The starting design was an antibody Fv modelled against an ABM domain-containing protein from Listeria, with loops from both VH and VL gathered around a helix of the target and reaching onto the loops and strands beside it.

Target sequence: MLHIEAKVQVKPDLVEAFLAEVNLVIQGSLLEAGNHGYELVRSVKNSNTFYILEKWADEEAIQFHNGTDHYKHFKKNVPAFLAAPIEVALLAPVKR

Starting design: VH: QVQLVQSGAEVKETGESLNISCKVSGNSFTDGSISWVRQMPGNGLEWMGRIYPGDSGTNYRPSFQGHVTISADKSTSTAYLQWRSLKASDTAMYYCARNISRYDEDLGLFIFHLIWGQGTMVTVSS VL: EIVMTQSPLTLPVTPGAPASISCRSSQSLLYIFSENALDWYLQKPGQSPQLLIYLVSKRASGVPDRFSGSGSGTDFTLKISRVEAEDVGVYYCMQNGKYRDFGQGTRLEIK

Folding the sequences together gives this model.
């Protein structure tokens, strides 16, 4: 199981448009083979800062996701809403 | 010691149905995808599609979509490749392959690769 | 789908001589972590394919150091510095993207 955390800082006047766009990628992503979660959450302290929290079976599932139309559409359109570049963390279970 | 053991060779006629199997042992059956790969006589390898047993989700190469069905049974740790109606052009060796994801300490990255079953020869006569 | 094109398709080699196999992709293979997700497999006669090289240049466990891989973007090469009789078989490049796409294979033969 792999986790992705994407921090998205949105221009204040474009939040509603951003929410509409991100809902499309969420709907598509939840239907993918190998997806185990895809949700949007909001920073308690900064209402224009969001996190996309994703769970994937493995790297193969993420590679497939990156090639989907719904992800490509989101990637093409989301830059217009951003106050700062998206910060992405790819996280793995700690193995001993 | 992940192992993939496939069902035995099949001799069939055009129009018959067929279901071949791939039993996985040595790791959790839901830990990664299982792919099917075709090798027609004298030809190269063709990836057909995969299943994620954990959610039963599938991806097919477009040329195989609707031609075959990939399925899995978690209770027996077995993946299947199924035809409803065989054609002579389905004569081939069929491999199942397990996607293995592991952490590579030298790269600091997760990598993934395939571990293969022994193959199932399918012969379809017209 | 990504078309993977290998050259040559048949490679007769004198024992002890070097060998080189080319693989070209129809589009760039730059994926996760800016790495090229390209692997090489060897299928020996009567056997299942086995992993030889992963991530362009990394040798799989137990693979001799006479095997090396290189390349980036769309152009990749597998080299064998000194071919041995046990190296006979068909070599496939494969990309790890949305799908898995194999090259046509290169049959290495001893002359």
């Amino acid at each position: 199981m792999l986790h992705i955390e994407a921090k998205v800082q949105v221009k204040p006047d474009l939040v509603e448009a951003f929410l509409a766009e991100v809902n499309l990628v969420i709907q598509g992503s939840l239907l993918e083979a190998g997806n185990h979660g895809y949700e949007l959450v909001r920073s308690v302290k900064n209402s224009n800062t969001f996190y996309i929290l994703e769970k994937w079976a493995d790297e193969e599932a993420i590679q497939f996701h990156n090639g989907t139309d719904h992800y490509k559409h989101f990637k093409k359109n989301v830059p217009a809403f951003l106050a700062a570049p998206i910060e992405v963390a790819l996280l793995a279970p700690v193995k001993r | 010691q992940v192992q993939l053991v496939q069902s035995g060779a099949e001799v069939k006629e055009t129009g018959e149905s067929l279901n071949i199997s791939c039993k996985v042992s040595g790791n959790s059956f839901t830990d990664g995808s299982i792919s099917w790969v075709r090798q027609m006589p004298g030809n190269g390898l063709e990836w057909m599609g995969r299943i994620y047993p954990g959610d039963s989700g599938t991806n097919y190469r477009p040329s195989f979509q609707g031609h075959v069905t990939i399925s899995a049974d978690k209770s027996t740790s077995t993946a299947y490749l199924q035809w409803r109606s065989l054609k002579a052009s389905d004569t081939a060796m069929y491999y199942c392959a397990r996607n293995i994801s592991r952490y590579d300490e030298d790269l600091g990255l997760f990598i993934f690769h395939l571990i293969w079953g022994q193959g199932t020869m399918v012969t379809v006569s017209s | 789908e990504i078309v993977m094109t290998q050259s040559p398709l048949t490679l007769p080699v004198t024992p002890g001589a070097p060998a080189s196999i080319s693989c070209r992709s129809s589009q760039s293979l730059l994926y996760i972590f800016s790495e090229n997700a390209l692997d090489w497999y060897l299928q020996k006669p009567g056997q299942s394919p086995q992993l030889l090289i992963y991530l362009v240049s990394k040798r799989a466990s137990g693979v001799p150091d006479r095997f090396s891989g290189s390349g980036s973007g769309t152009d990749f090469t597998l080299k064998i510095s000194r071919v041995e009789a046990e190296d006979v078989g068909v070599y496939y490049c494969m990309q790890n993207g949305k799908y898995r796409d194999f090259g046509q294979g290169t049959r290495l033969e001893i002359k």

Residues are numbered sequentially along each chain, not by an antibody scheme. The target's Glu60 formed salt bridges with VH Arg50 and VL Arg100, while VH Asn99 hydrogen-bonded to its Asp58. VH Tyr52 lay against small target residues nearby, and VL loops covered the target's Gln63, Phe64 and Gly67. All structures and effects on binding here were computed, reflecting a model's judgement of the interface rather than any measurement.

Round 1 paired VH G57I with VL K98Y, and predicted affinity decreased sharply. VH Gly57 had grazed the target's Ala33, and VL Lys98 had rested on its Phe64 and Gly67. The variant could not be placed reliably, so crowding by the bulkier side chains is only a guess.

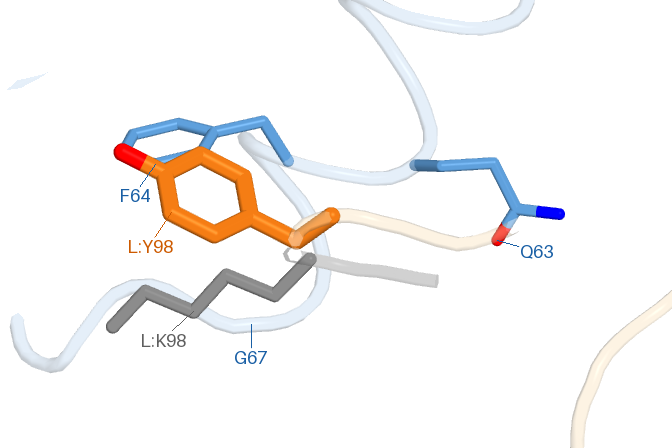
VL K98Y overlaid on the earlier pose, with the old side chain gray, the new one orange, and target Gln63, Phe64 and Gly67 blue. Here and below, any dashes link polar atoms that lie close in one sampled model; some don't hold up in repeat predictions, and the text doesn't count them.

In round 2, VH F112G and VL R100N brought a large decrease in predicted affinity. The replacements removed a ring lying across target Glu59, Glu60 and Gln63, along with a salt bridge to Glu60. No dependable complex emerged, and either loss could have been responsible.

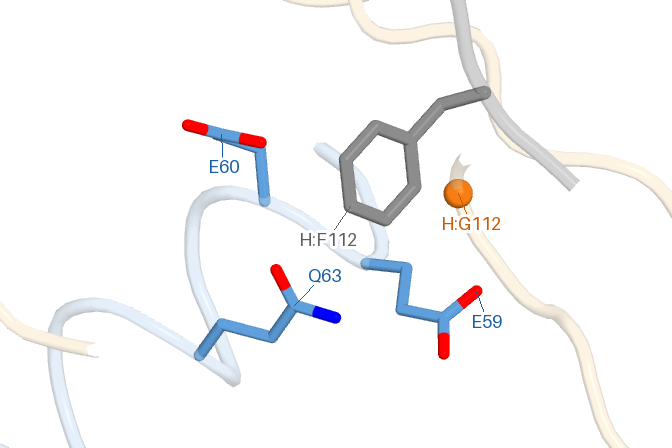
VH F112G beside target Glu59, Glu60 and Gln63.

Round 3 tried VH D55S with VH N99I, and predicted affinity fell steeply. VH Asp55 had hydrogen-bonded to the backbone of target Gly34, and VH Asn99 to target Asp58. An isoleucine side chain cannot make such a bond, which may have mattered, but the new pose was too uncertain to tell.

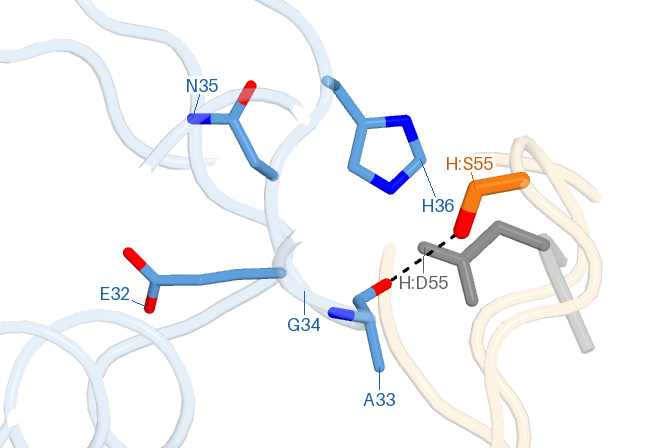
VH D55S beside the target stretch from Glu32 to His36.

With VL N96K and VL K98L in round 4, predicted affinity increased. VL Lys96 kept the backbone hydrogen bond to target Gln63, VL Leu98 stayed against target Phe64 and Gly67, and VL Tyr99 joined it on Phe64. VH Phe110 lost touch with target Ala92. Leucine plausibly suited the nonpolar patch better than lysine, although neither replacement was tested alone. This variant became the baseline, the design on which further replacements were made.

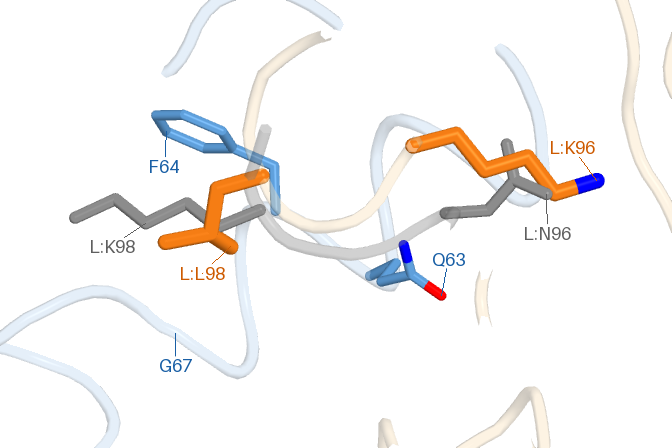
VL N96K and VL K98L with target Gln63, Phe64 and Gly67.

Round 5 combined VL Y99F and VL R100N, which greatly decreased predicted affinity. The old residues had contacted target Phe64 and Glu60 respectively, and the variant had no trustworthy pose. Since phenylalanine preserves the ring, the missing positive charge seems the likelier cause.

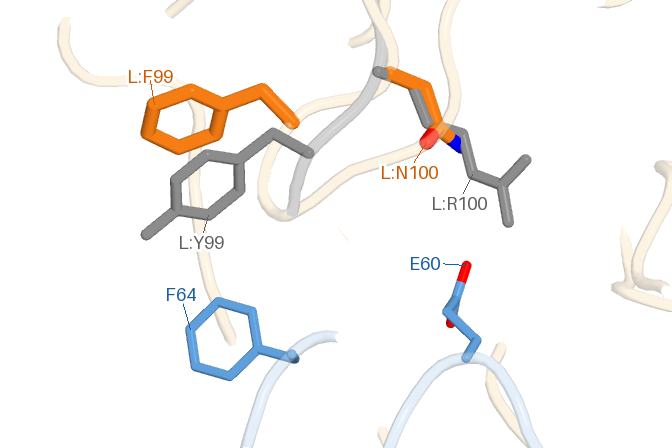
VL Y99F and VL R100N overlaid on the earlier pose, near target Glu60 and Phe64.

VH G54R and VH N99L followed in round 6, and predicted affinity decreased. VH Leu99 sat against target Asp58 and Glu60 without asparagine's hydrogen bond, while VH Arg54 only brushed the target. VH Tyr52 and VH Asp55 also lost their bonds to target Glu60 and Gly34. New contacts elsewhere apparently did not make up for these losses.

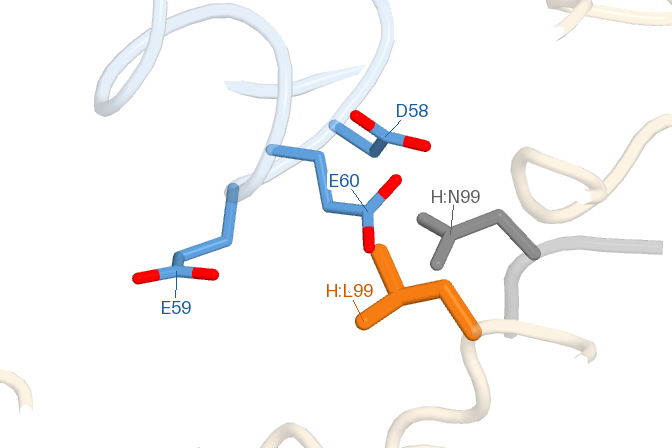
VH N99L facing target Asp58, Glu59 and Glu60.

Round 7 put VH N99L together with VH F112N, and the decrease in predicted affinity was large. Both original residues had touched the target's acidic run from Asp58 to Glu60. Without a reliable pose, their contributions could not be separated.

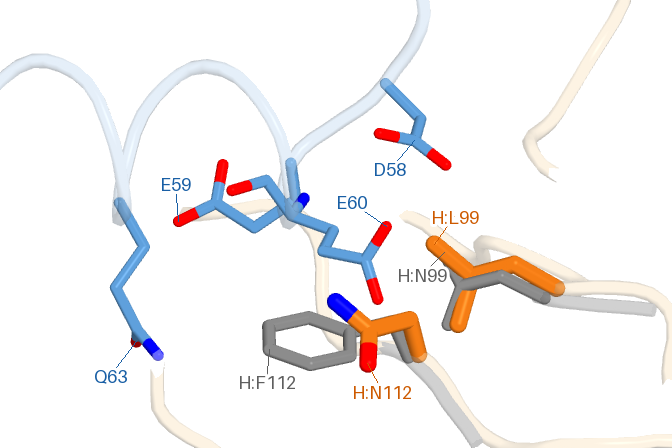
VH N99L and VH F112N overlaid on the earlier pose, with target Asp58, Glu59, Glu60 and Gln63.

In round 8, VH G54N and VH S101N sent predicted affinity far down. VH Gly54 had only skimmed target His36, as VH Ser101 had target Asp58 and Glu59. These faint contacts did not explain the result, and no convincing pose was found.

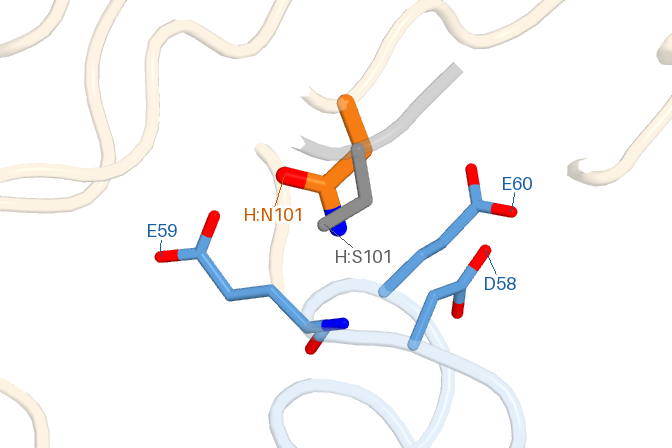
VH S101N near target Asp58, Glu59 and Glu60.

Round 9 introduced VH G32N and VH Y52L, and predicted affinity decreased heavily. VH Gly32 had made little contact, but VH Tyr52 had covered target Ala33, Gly34, Ala57 and Ala61 and hydrogen-bonded to Glu60. Leucine has neither the flat ring nor the hydroxyl, a possible reason the variant found no clear placement.

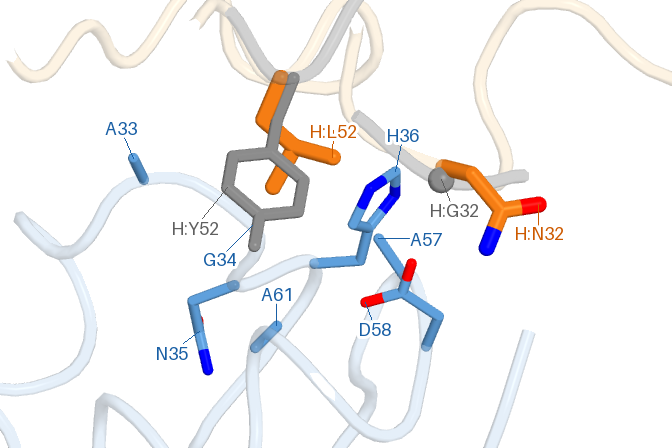
VH G32N and VH Y52L overlaid on the earlier pose, with target Ala33, Gly34, Ala57, Asp58 and Ala61.

For VH D55T and VL K96L in round 10, the outcome was an increase in predicted affinity. VH Thr55 bonded to the backbone of target Ala33 instead of Gly34 and leaned on His36. VL Leu96 retained the backbone bond to target Gln63 and added packing against Glu60 and Gln63. Nearby hydrogen bonds rearranged, with VH Tyr52 switching from target Glu60 to Asp58 and VH Asn99 reaching Glu59. Closer packing by either uncharged side chain may have helped, and both entered the baseline.

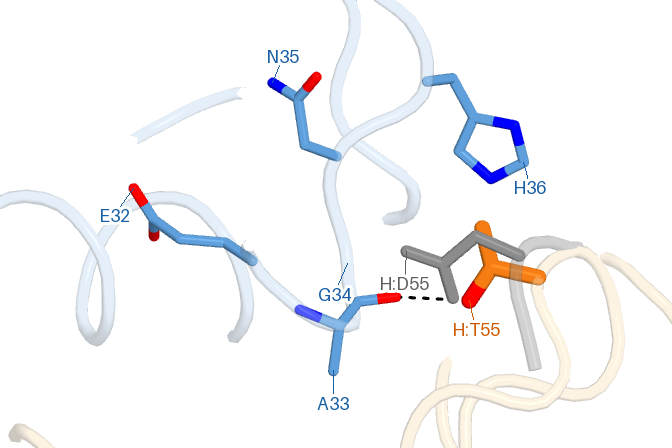
VH D55T beside target Ala33, Gly34 and His36.

Round 11 tested VL L30P and VL I32F, leaving predicted affinity about the same. VL Pro30 preserved a backbone bond to target Gln63. VL Phe32 touched target Ile62 and Val88, where isoleucine had contacted Glu59, Gln63 and Leu90. It looked like an even trade, and the baseline stayed.

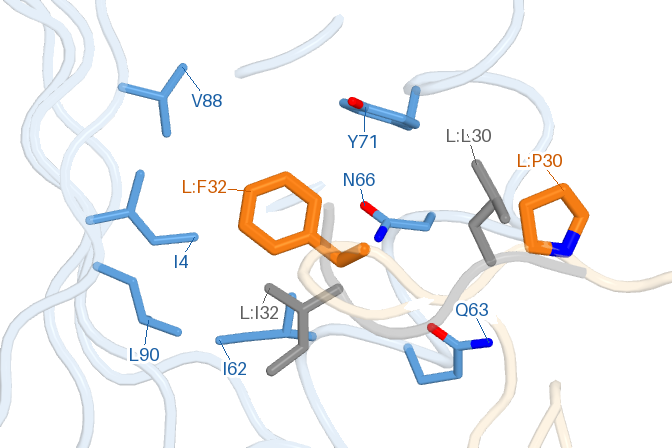
VL L30P and VL I32F with target Ile62, Gln63, Val88 and Leu90.

In round 12, VH N99L came with the reversal VL L96K, and predicted affinity dropped sharply. In the baseline, VH Asn99 hydrogen-bonded to target Asp58, Glu59 and Glu60, a role leucine's side chain could not fill. Giving up the packing of VL Leu96 may have added to the cost, though the variant's pose was unresolved.

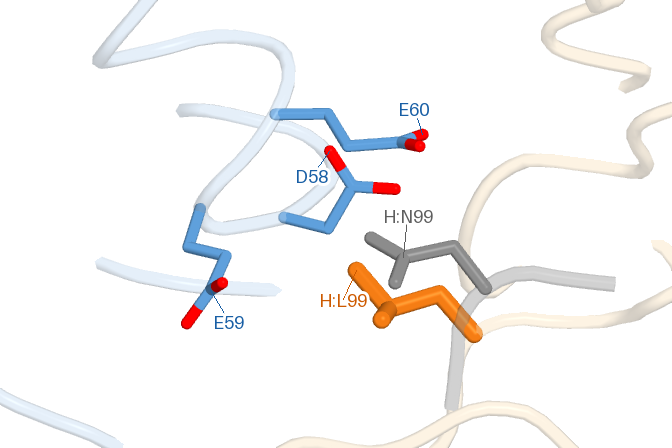
VH N99L next to target Asp58, Glu59 and Glu60.

Round 13 repeated VH N99L and VH F112N on the newer baseline, with a large decrease in predicted affinity. This time there was a pose to inspect. VH Leu99 touched target Asp58 and Glu60 without hydrogen bonds, and VL Leu96 lost its bond to target Gln63. VH Asn112 gained a bond to target Glu59, seemingly too little to offset putting a hydrocarbon among carboxylates.

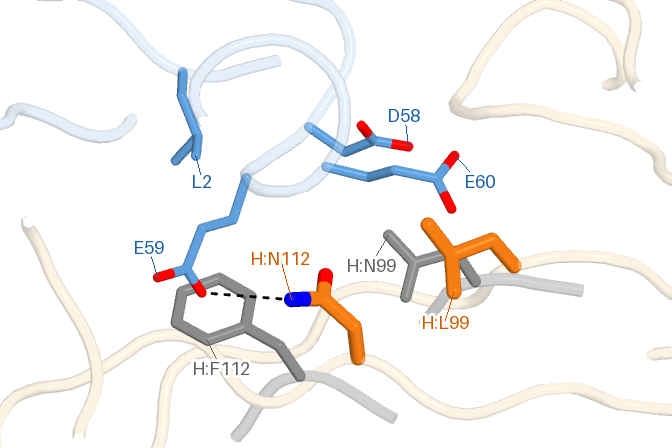
VH N99L and VH F112N with target Leu2, Asp58, Glu59 and Glu60.

After VL I32F and VL A37S in round 14, predicted affinity was essentially unchanged. VL Phe32 kept contact with target Glu59 and Leu90 and added Ile62, but lost the backbone bond to Gln63. VL position 37 remained at the fringe of the interface. Neither replacement was kept.

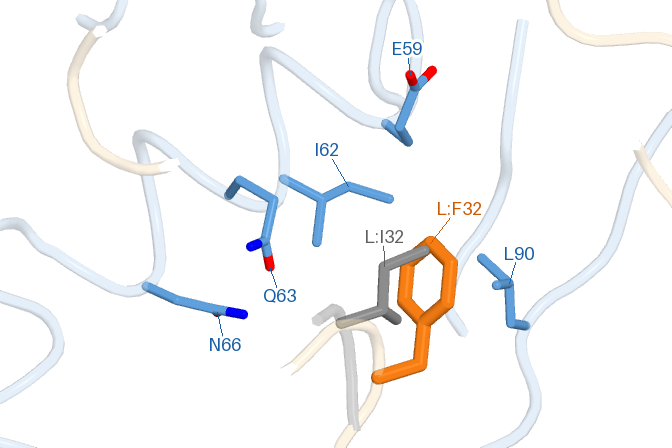
VL I32F among target Glu59, Ile62, Gln63, Asn66 and Leu90.

Round 15 joined VH T55D to VL I32F, and predicted affinity decreased greatly. No credible pose remained. Because VL Phe32 had been tolerated twice, suspicion falls on losing threonine's fit against target Ala33 and His36. Yet earlier baselines had docked with VH Asp55, so its effect probably depended on the surrounding sequence.

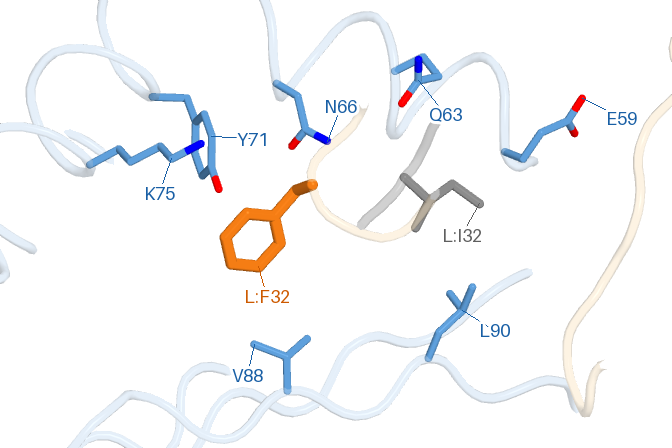
VL I32F overlaid on the earlier pose, near target Glu59, Gln63, Val88 and Leu90.

In round 16, VH F110L and VL I32F increased predicted affinity. VH Leu110 met target Leu2, where phenylalanine had touched Ala92, and VL Phe32 settled on the target's Ile4, Val88 and Leu90. VH Tyr103 took over the Ala92 contact, and VH Ser101 gained a hydrogen bond to target Glu59. The smaller leucine may have let both loops fit the nonpolar strands better, but it was never tested alone. Both replacements were kept.

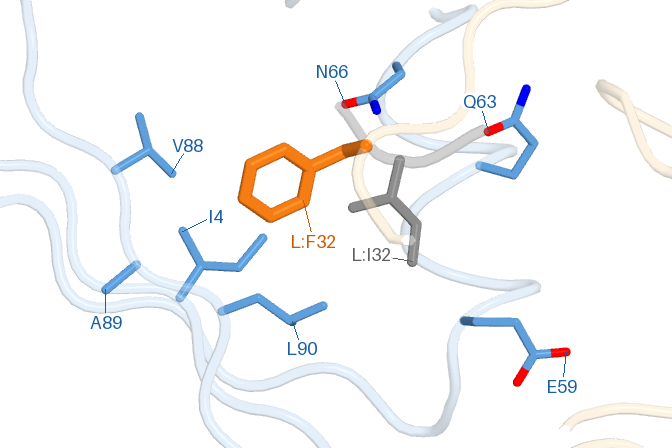
VL I32F with target Ile4, Gln63, Val88 and Leu90.

The round 16 design was the best overall, with predicted affinity far above the start. It carried VH D55T and F110L, plus VL I32F, N96L and K98L.

Final design: VH: QVQLVQSGAEVKETGESLNISCKVSGNSFTDGSISWVRQMPGNGLEWMGRIYPGTSGTNYRPSFQGHVTISADKSTSTAYLQWRSLKASDTAMYYCARNISRYDEDLGLLIFHLIWGQGTMVTVSS VL: EIVMTQSPLTLPVTPGAPASISCRSSQSLLYFFSENALDWYLQKPGQSPQLLIYLVSKRASGVPDRFSGSGSGTDFTLKISRVEAEDVGVYYCMQLGLYRDFGQGTRLEIK

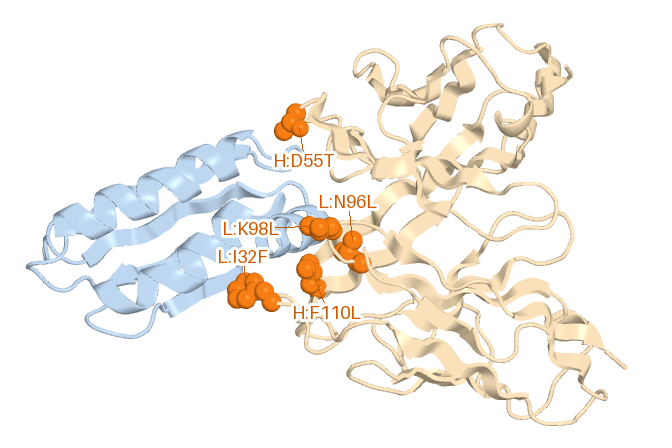
The whole final complex, with the target pale blue, the binder pale orange, and side chains that differ from the start as orange spheres.

Against this target, the predictions favored a polar center with nonpolar packing around it. The target's Asp58, Glu59 and Glu60 were best met by positive charges and hydrogen-bonding groups, supplied by VH Arg50, VL Arg100 and VH Ser33, Asn99 and Ser101, with the rings of VH Tyr52 and Phe112 alongside. The target's Ala33 and His36 suited a small, uncharged threonine at VH 55. Leucines at VL 96 and 98 fitted along the helix, while VL Phe32 and VH Leu110 together covered the hydrophobic strands.

The predictions disfavored variants that made VH 99 hydrophobic, removed the charge at VL 100, stripped the ring from VH 52 or 112, or enlarged the glycines at VH 32, 54 or 57. Because every replacement came in a pair, the firmest of these cautions is the one that recurred with the most partners: keep a side chain at VH 99 that can hydrogen-bond to the target's acidic run.